Interviewer: What surface does the binder cover?

Designer: A mostly helical patch of a Bacillota glycosyltransferase subfamily 4-like N-terminal domain-containing protein, with hydrophobic side chains ringed largely by lysines and arginines. All structures and outcomes here come from computation, not measurement.

Interviewer: The target is: MRIGIDARPLISESPSGIGIYLLEILRNLERNENTTYILYTNEPIRNQDPVLTGFEKRVVHGKIGTFTICFGLDKALKADKIDEFWGTEHMLPLFAHGVKKVLTVHDLALLINPKWGSRKNAIMQNIFCRLSCKRADKIIAVSEATKKDVVSLLSIDANKITAILNGGVQRVYNSL

The starting binder, with two helices, is our first reference: DFEDELYEITKEFLKAMLKSYDEGEELVGDDEEGMQKLVNALYRAAERFIEFIDELIEEHEAQ

Take K11->E with I57->V. Binder K11, in helix one, touches target I64; I57, in helix two, touches target F95 and H97. Would binding strengthen?

Designer: No, it is predicted to weaken. E11 adds target K63, but V57 and binder T10 both lose F95, which may be the cost.

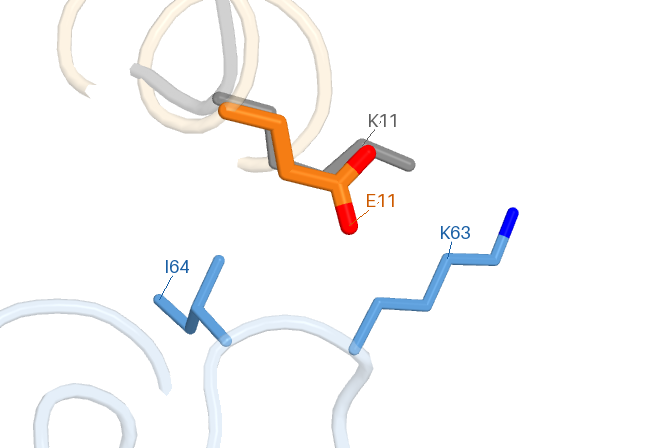
K11->E beside target K63 and I64, with old side chains gray, new ones orange and target residues blue. Each close-up shows one of several predicted models, with close polar atoms joined by dashes; the discussion ignores those that don't recur across predictions.

Interviewer: Would D4->N, E47->K and E58->D compromise the hold? Binder D4 pairs with target K75, E47 meets L131 and K134, and E58 has no steady partner.

Designer: Yes, severely, the prediction says. No reliable binding arrangement emerges. Removing two salt bridges and putting lysine near target K134 could explain it.

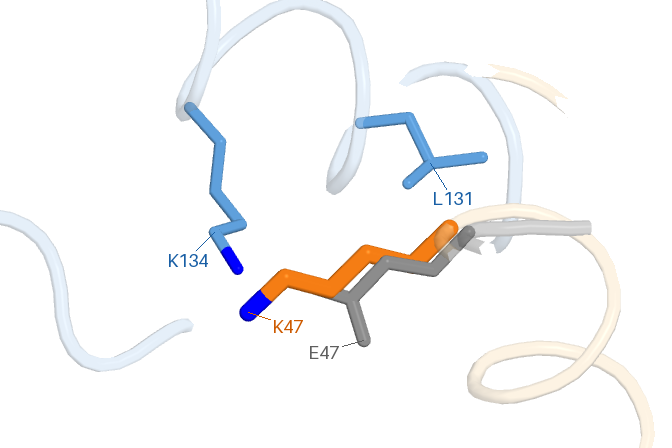
E47->K near target L131 and K134, overlaid on the reference pose.

Interviewer: If we make K11->R and E47->I, changing those contacts with target I64, L131 and K134, do we lose affinity?

Designer: Yes, predicted affinity falls. R11 shifts to target F67, I47 only grazes L131, and binder Y7 loses its hydrogen bond to K63's backbone. That loss or the missing K134 bridge may be responsible.

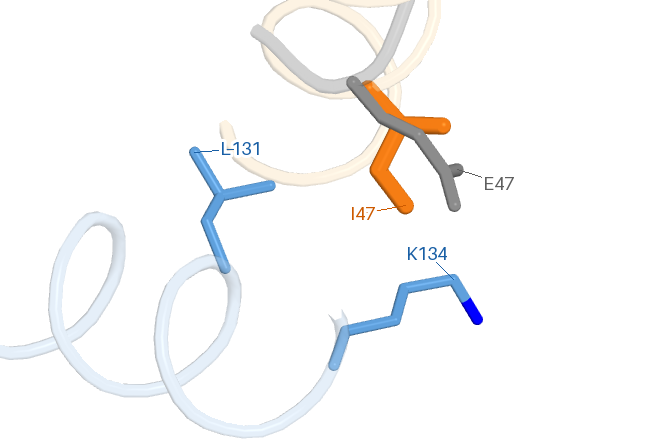
E47->I beside target L131 and K134.

Interviewer: Rate Y7->E with N40->E. Besides that hydrogen bond, binder Y7 lies against target K63, I64 and G72; N40 has no steady contact.

Designer: Beneficial, by prediction, so this mutant becomes the reference. E7 keeps the backbone bond, and E40 forms a salt bridge with target R130. Both acids plausibly suit the positive rim, though their contributions aren't separated.

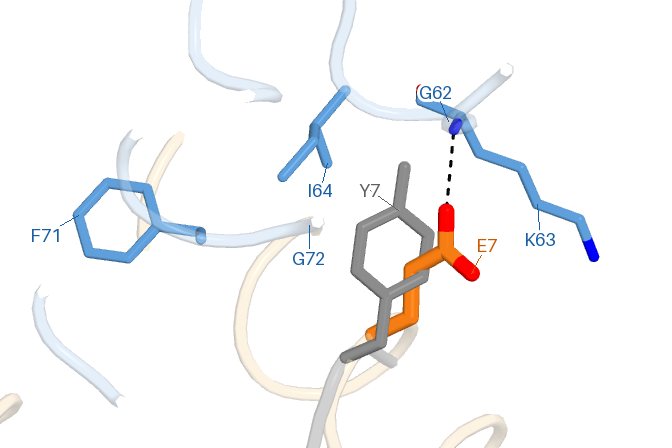
Y7->E among target G62, K63, I64, F71 and G72.

Interviewer: In helix one, M17 now rests on target I127 and F128, and L18 on K120 and M124. Would M17->T with L18->F strengthen binding?

Designer: No, modelled binding weakens sharply. F18 adds target F67, but T17 touches only M124. Threonine is probably too short and polar to replace methionine here.

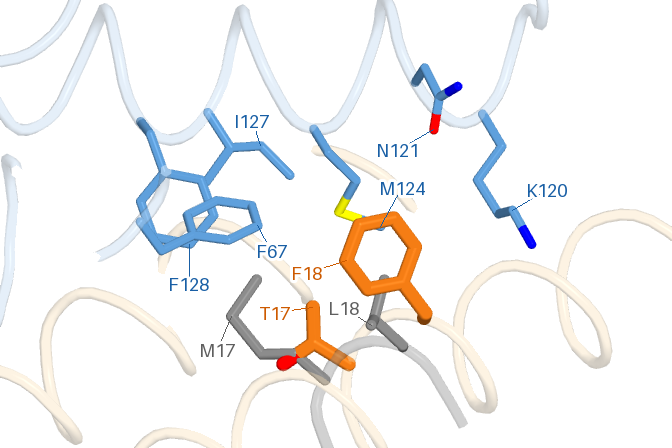
M17->T and L18->F among target F67, K120, M124, I127 and F128.

Interviewer: Would M17->G with E32->I compromise the hold? Binder M17 has those same partners, and E32 just brushes target R119.

Designer: Yes, it is expected to loosen. Neither new residue keeps a steady contact, and binder Y21 loses target M124. Glycine removes hydrophobic packing and may destabilize the helix.

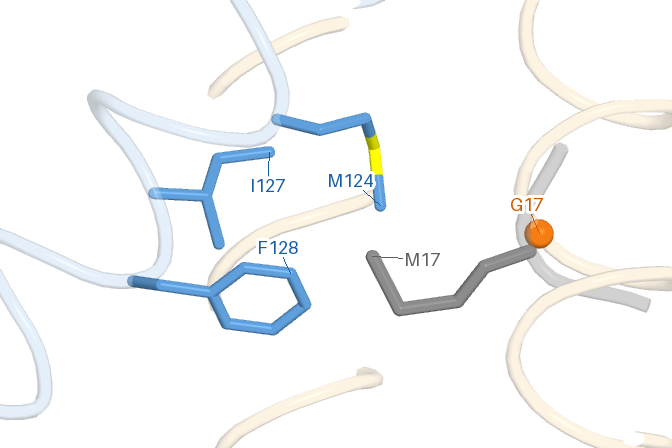
M17->G near target M124, I127 and F128.

Interviewer: Do we lose affinity with E40->Q, E47->A and I57->L? The binder's glutamates bridge to target R130 and K134, while I57 touches F95 and H97.

Designer: Yes, predicted affinity drops steeply, leaving no trustworthy placement. Neutralizing two acids facing positive residues is a plausible cause.

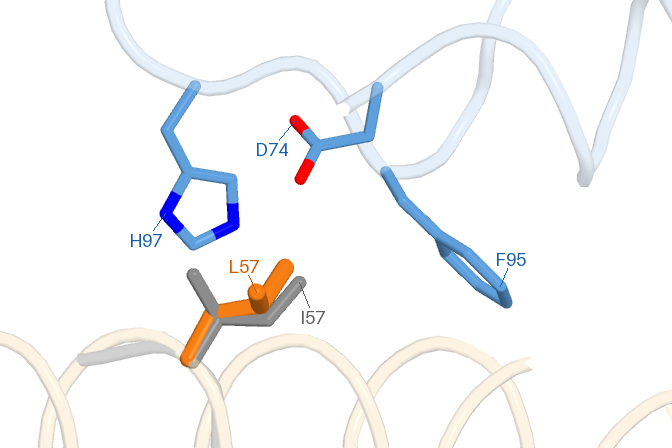
I57->L near target D74, F95 and H97, overlaid on the reference pose.

Interviewer: Rate V39->W with E40->W. Binder V39 sits against target I123 and I127, next to E40's bridge with R130.

Designer: Very harmful, as computed. W39 adds contacts, including a hydrogen bond to target N126, but W40 hardly reaches R130. Binder M17 loses I127 and I57 loses F95, so the bulk may disturb the wider fit.

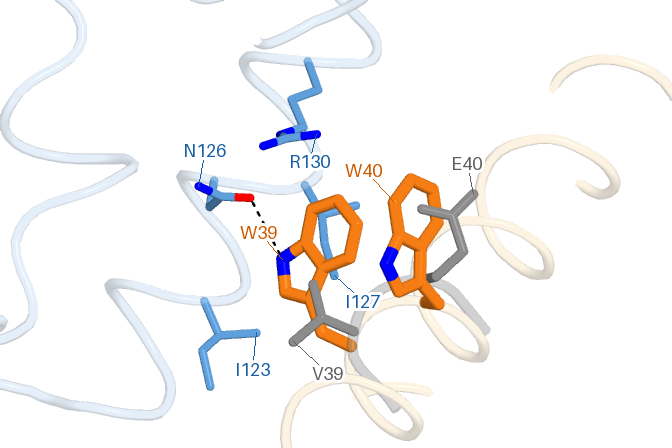
V39->W and E40->W beside target I123, N126, I127 and R130.

Interviewer: Would L14->V with I50->L strengthen binding? Binder L14 touches target I64, F67, F71 and F128; I50 touches F71, L94, F95 and L131.

Designer: No, predicted binding stays about level, and the reference stands. V14 keeps only F67, and L50 trades F71 for R135. Binder T10 picks up I64 and F95, perhaps compensating.

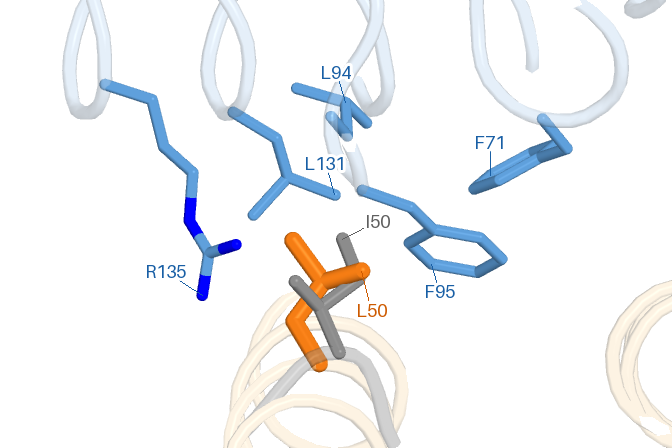
I50->L among target F71, L94, F95, L131 and R135.

Interviewer: Would E25->A, E40->Q and D54->E compromise the hold? Binder E25 has no steady partner, E40 pairs with target R130, and D54 bonds to H97 and R135.

Designer: Yes, heavily, in the model, which finds no dependable arrangement. Both mutants carrying Q40 behave this way, casting suspicion on the lost charge, but neither isolates it.

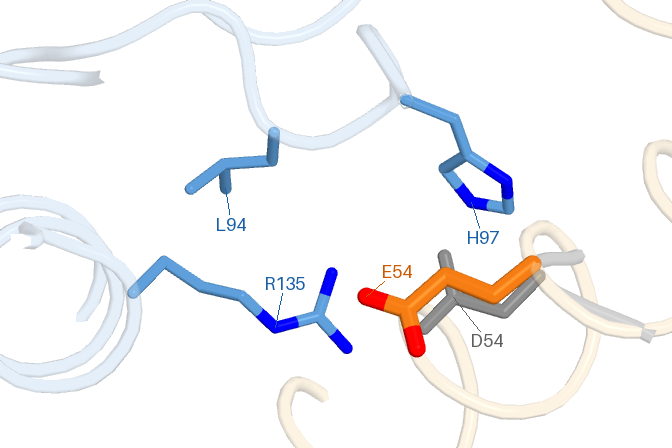
D54->E near target L94, H97 and R135, overlaid on the reference pose.

Interviewer: Do we lose affinity with L14->F and E58->D? Binder L14 occupies that hydrophobic cluster, and E58 now touches target H97.

Designer: No, predicted affinity is roughly kept, so the reference stays. F14 retains target F67 and F128, while D58 skims H97. Position 14 seems to accept hydrophobic residues of several sizes.

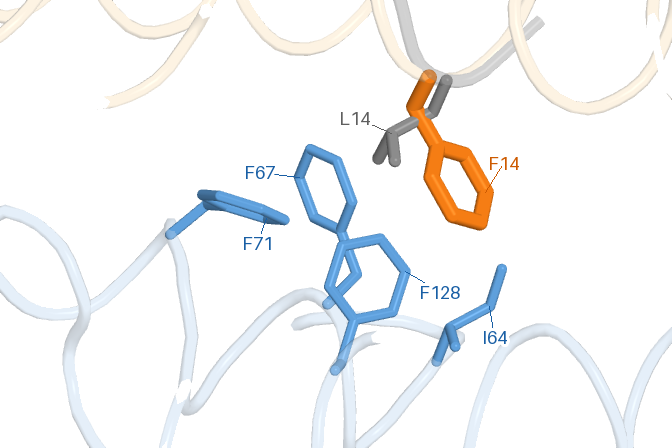
L14->F among target I64, F67, F71 and F128.

Interviewer: Rate E7->Y, K11->N and D22->L. These binder residues meet target K63, I64 and K120, respectively.

Designer: Strongly harmful, by prediction. Y7 lacks the backbone bond, and N11 and L22 have no steady partners. Removing two acids from beside target lysines probably contributes.

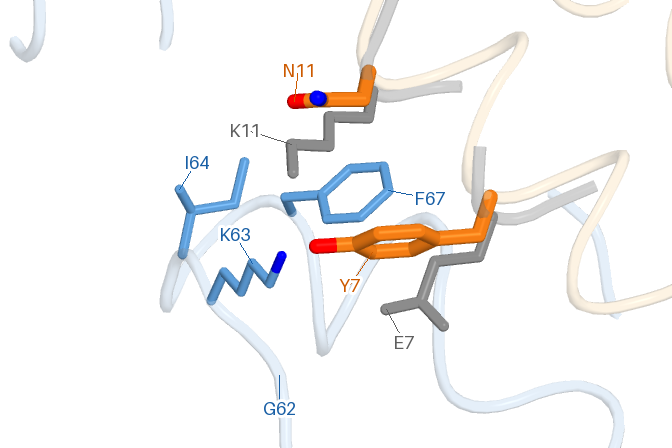
E7->Y and K11->N near target G62, K63, I64 and F67.

Interviewer: Would L18->Y with I50->V strengthen binding? Binder L18 lies on target K120 and M124, and I50 on the cluster around F95.

Designer: Yes, predicted binding strengthens, making this the reference. Y18 adds target F67 and a hydrogen bond to N121, while V50 keeps only F95. Tyrosine's ring and hydroxyl may supply the gain, though the edits come together.

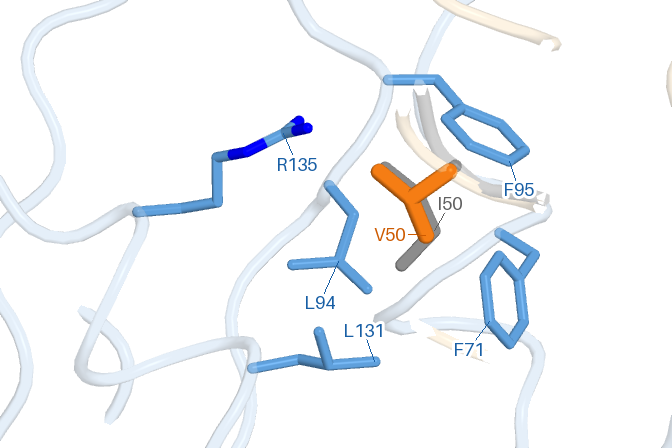
I50->V among target F71, L94, F95, L131 and R135.

Interviewer: Would K11->D, Q36->A and V39->A compromise the hold? Binder K11 touches target I64, Q36 nothing steadily, and V39 now just I123.

Designer: Unlikely; the modelled hold tightens, and this mutant becomes the reference. D11 adds target K63, A39 keeps I123, and A36 stays free. Binder F49 and V50 gain F71, and M35 gains R119. An acid beside K63 makes sense, but the E11 mutant fared worse, so the alanines may matter too.

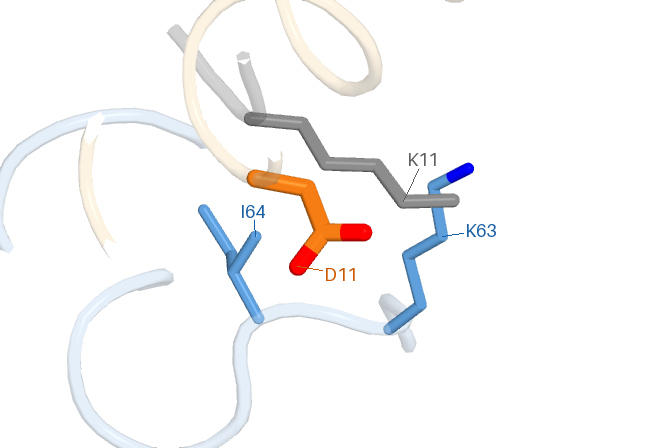
K11->D beside target K63 and I64.

Interviewer: Do we lose affinity with M17->L and M35->L? Binder M17 currently contacts target M124 and I127, and M35 contacts R119.

Designer: No, computed affinity is about the same, and the reference remains. L17 swaps I127 for F128, and L35 keeps R119. Leucine apparently provides comparable hydrophobic bulk.

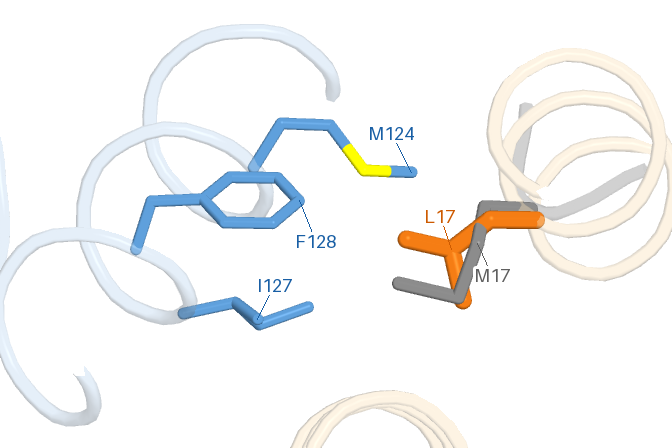
M17->L beside target M124, I127 and F128.

Interviewer: Rate L42->I with D54->S. Binder L42 grazes target I127; D54 touches F95 and bonds to H97 and R135.

Designer: Neutral, by prediction, so neither is kept. I42 settles against I127, while S54 loses both bonds. Either those bonds are dispensable or packing gains offset them.

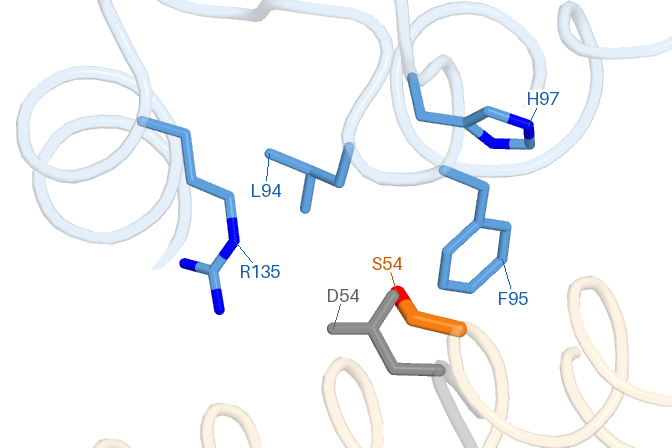
D54->S near target L94, F95, H97 and R135.

Interviewer: Would L14->K with D30->S strengthen binding? Binder L14 touches target I64, F67 and F128; D30, in the loop, has no steady partner.

Designer: No, it is expected to weaken. K14 loses F128, S30 stays free, and binder D11 loses K63. A charge probably sits poorly in this hydrophobic cluster.

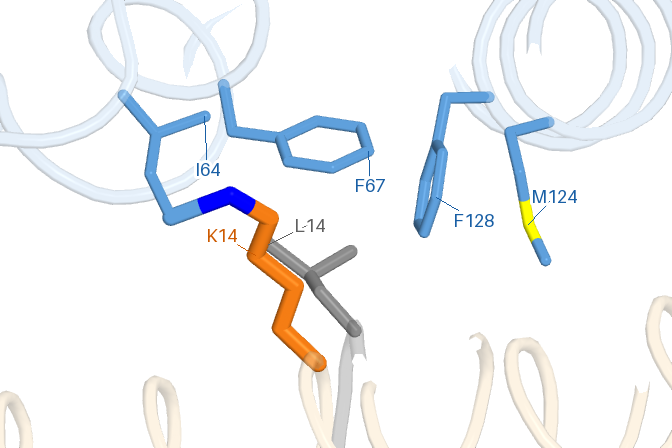
L14->K among target I64, F67, M124 and F128.

Interviewer: Which design comes out best?

Designer: The one carrying Y7->E, K11->D, L18->Y, Q36->A, V39->A, N40->E and I50->V. Its predicted interface is confident and ranks far above the start: DFEDELEEITDEFLKAMYKSYDEGEELVGDDEEGMAKLAEALYRAAERFVEFIDELIEEHEAQ

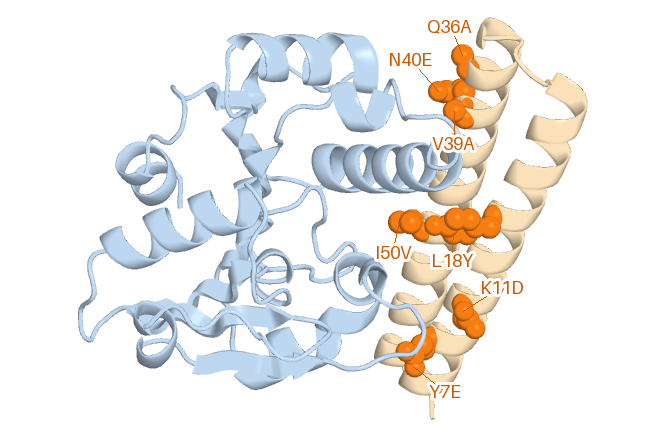
The final complex, with the target pale blue, the binder pale orange and changed side chains as orange spheres.

Interviewer: What does this target want from a binder?

Designer: The predictions favor a hydrophobic center with acidic edges. Binder positions 14 and 17 want hydrophobic side chains against target I64, F67, F128, M124 and I127, with tyrosine at 18 beside K120 and M124. Binder Y43 covers target I127 and L131, while V50, I53 and I57 cover F95. Acids fit at binder 7 and 11 by target K63, at 22 by K120, at 40 by R130, and at 47 near L131 and K134; the acid at 54 appears more negotiable.

The predictions argue against lysine at binder 14, glycine or threonine at 17, paired tryptophans at 39 and 40, and removing several edge acids together. Since every mutant combines edits, each single-position preference remains an inference.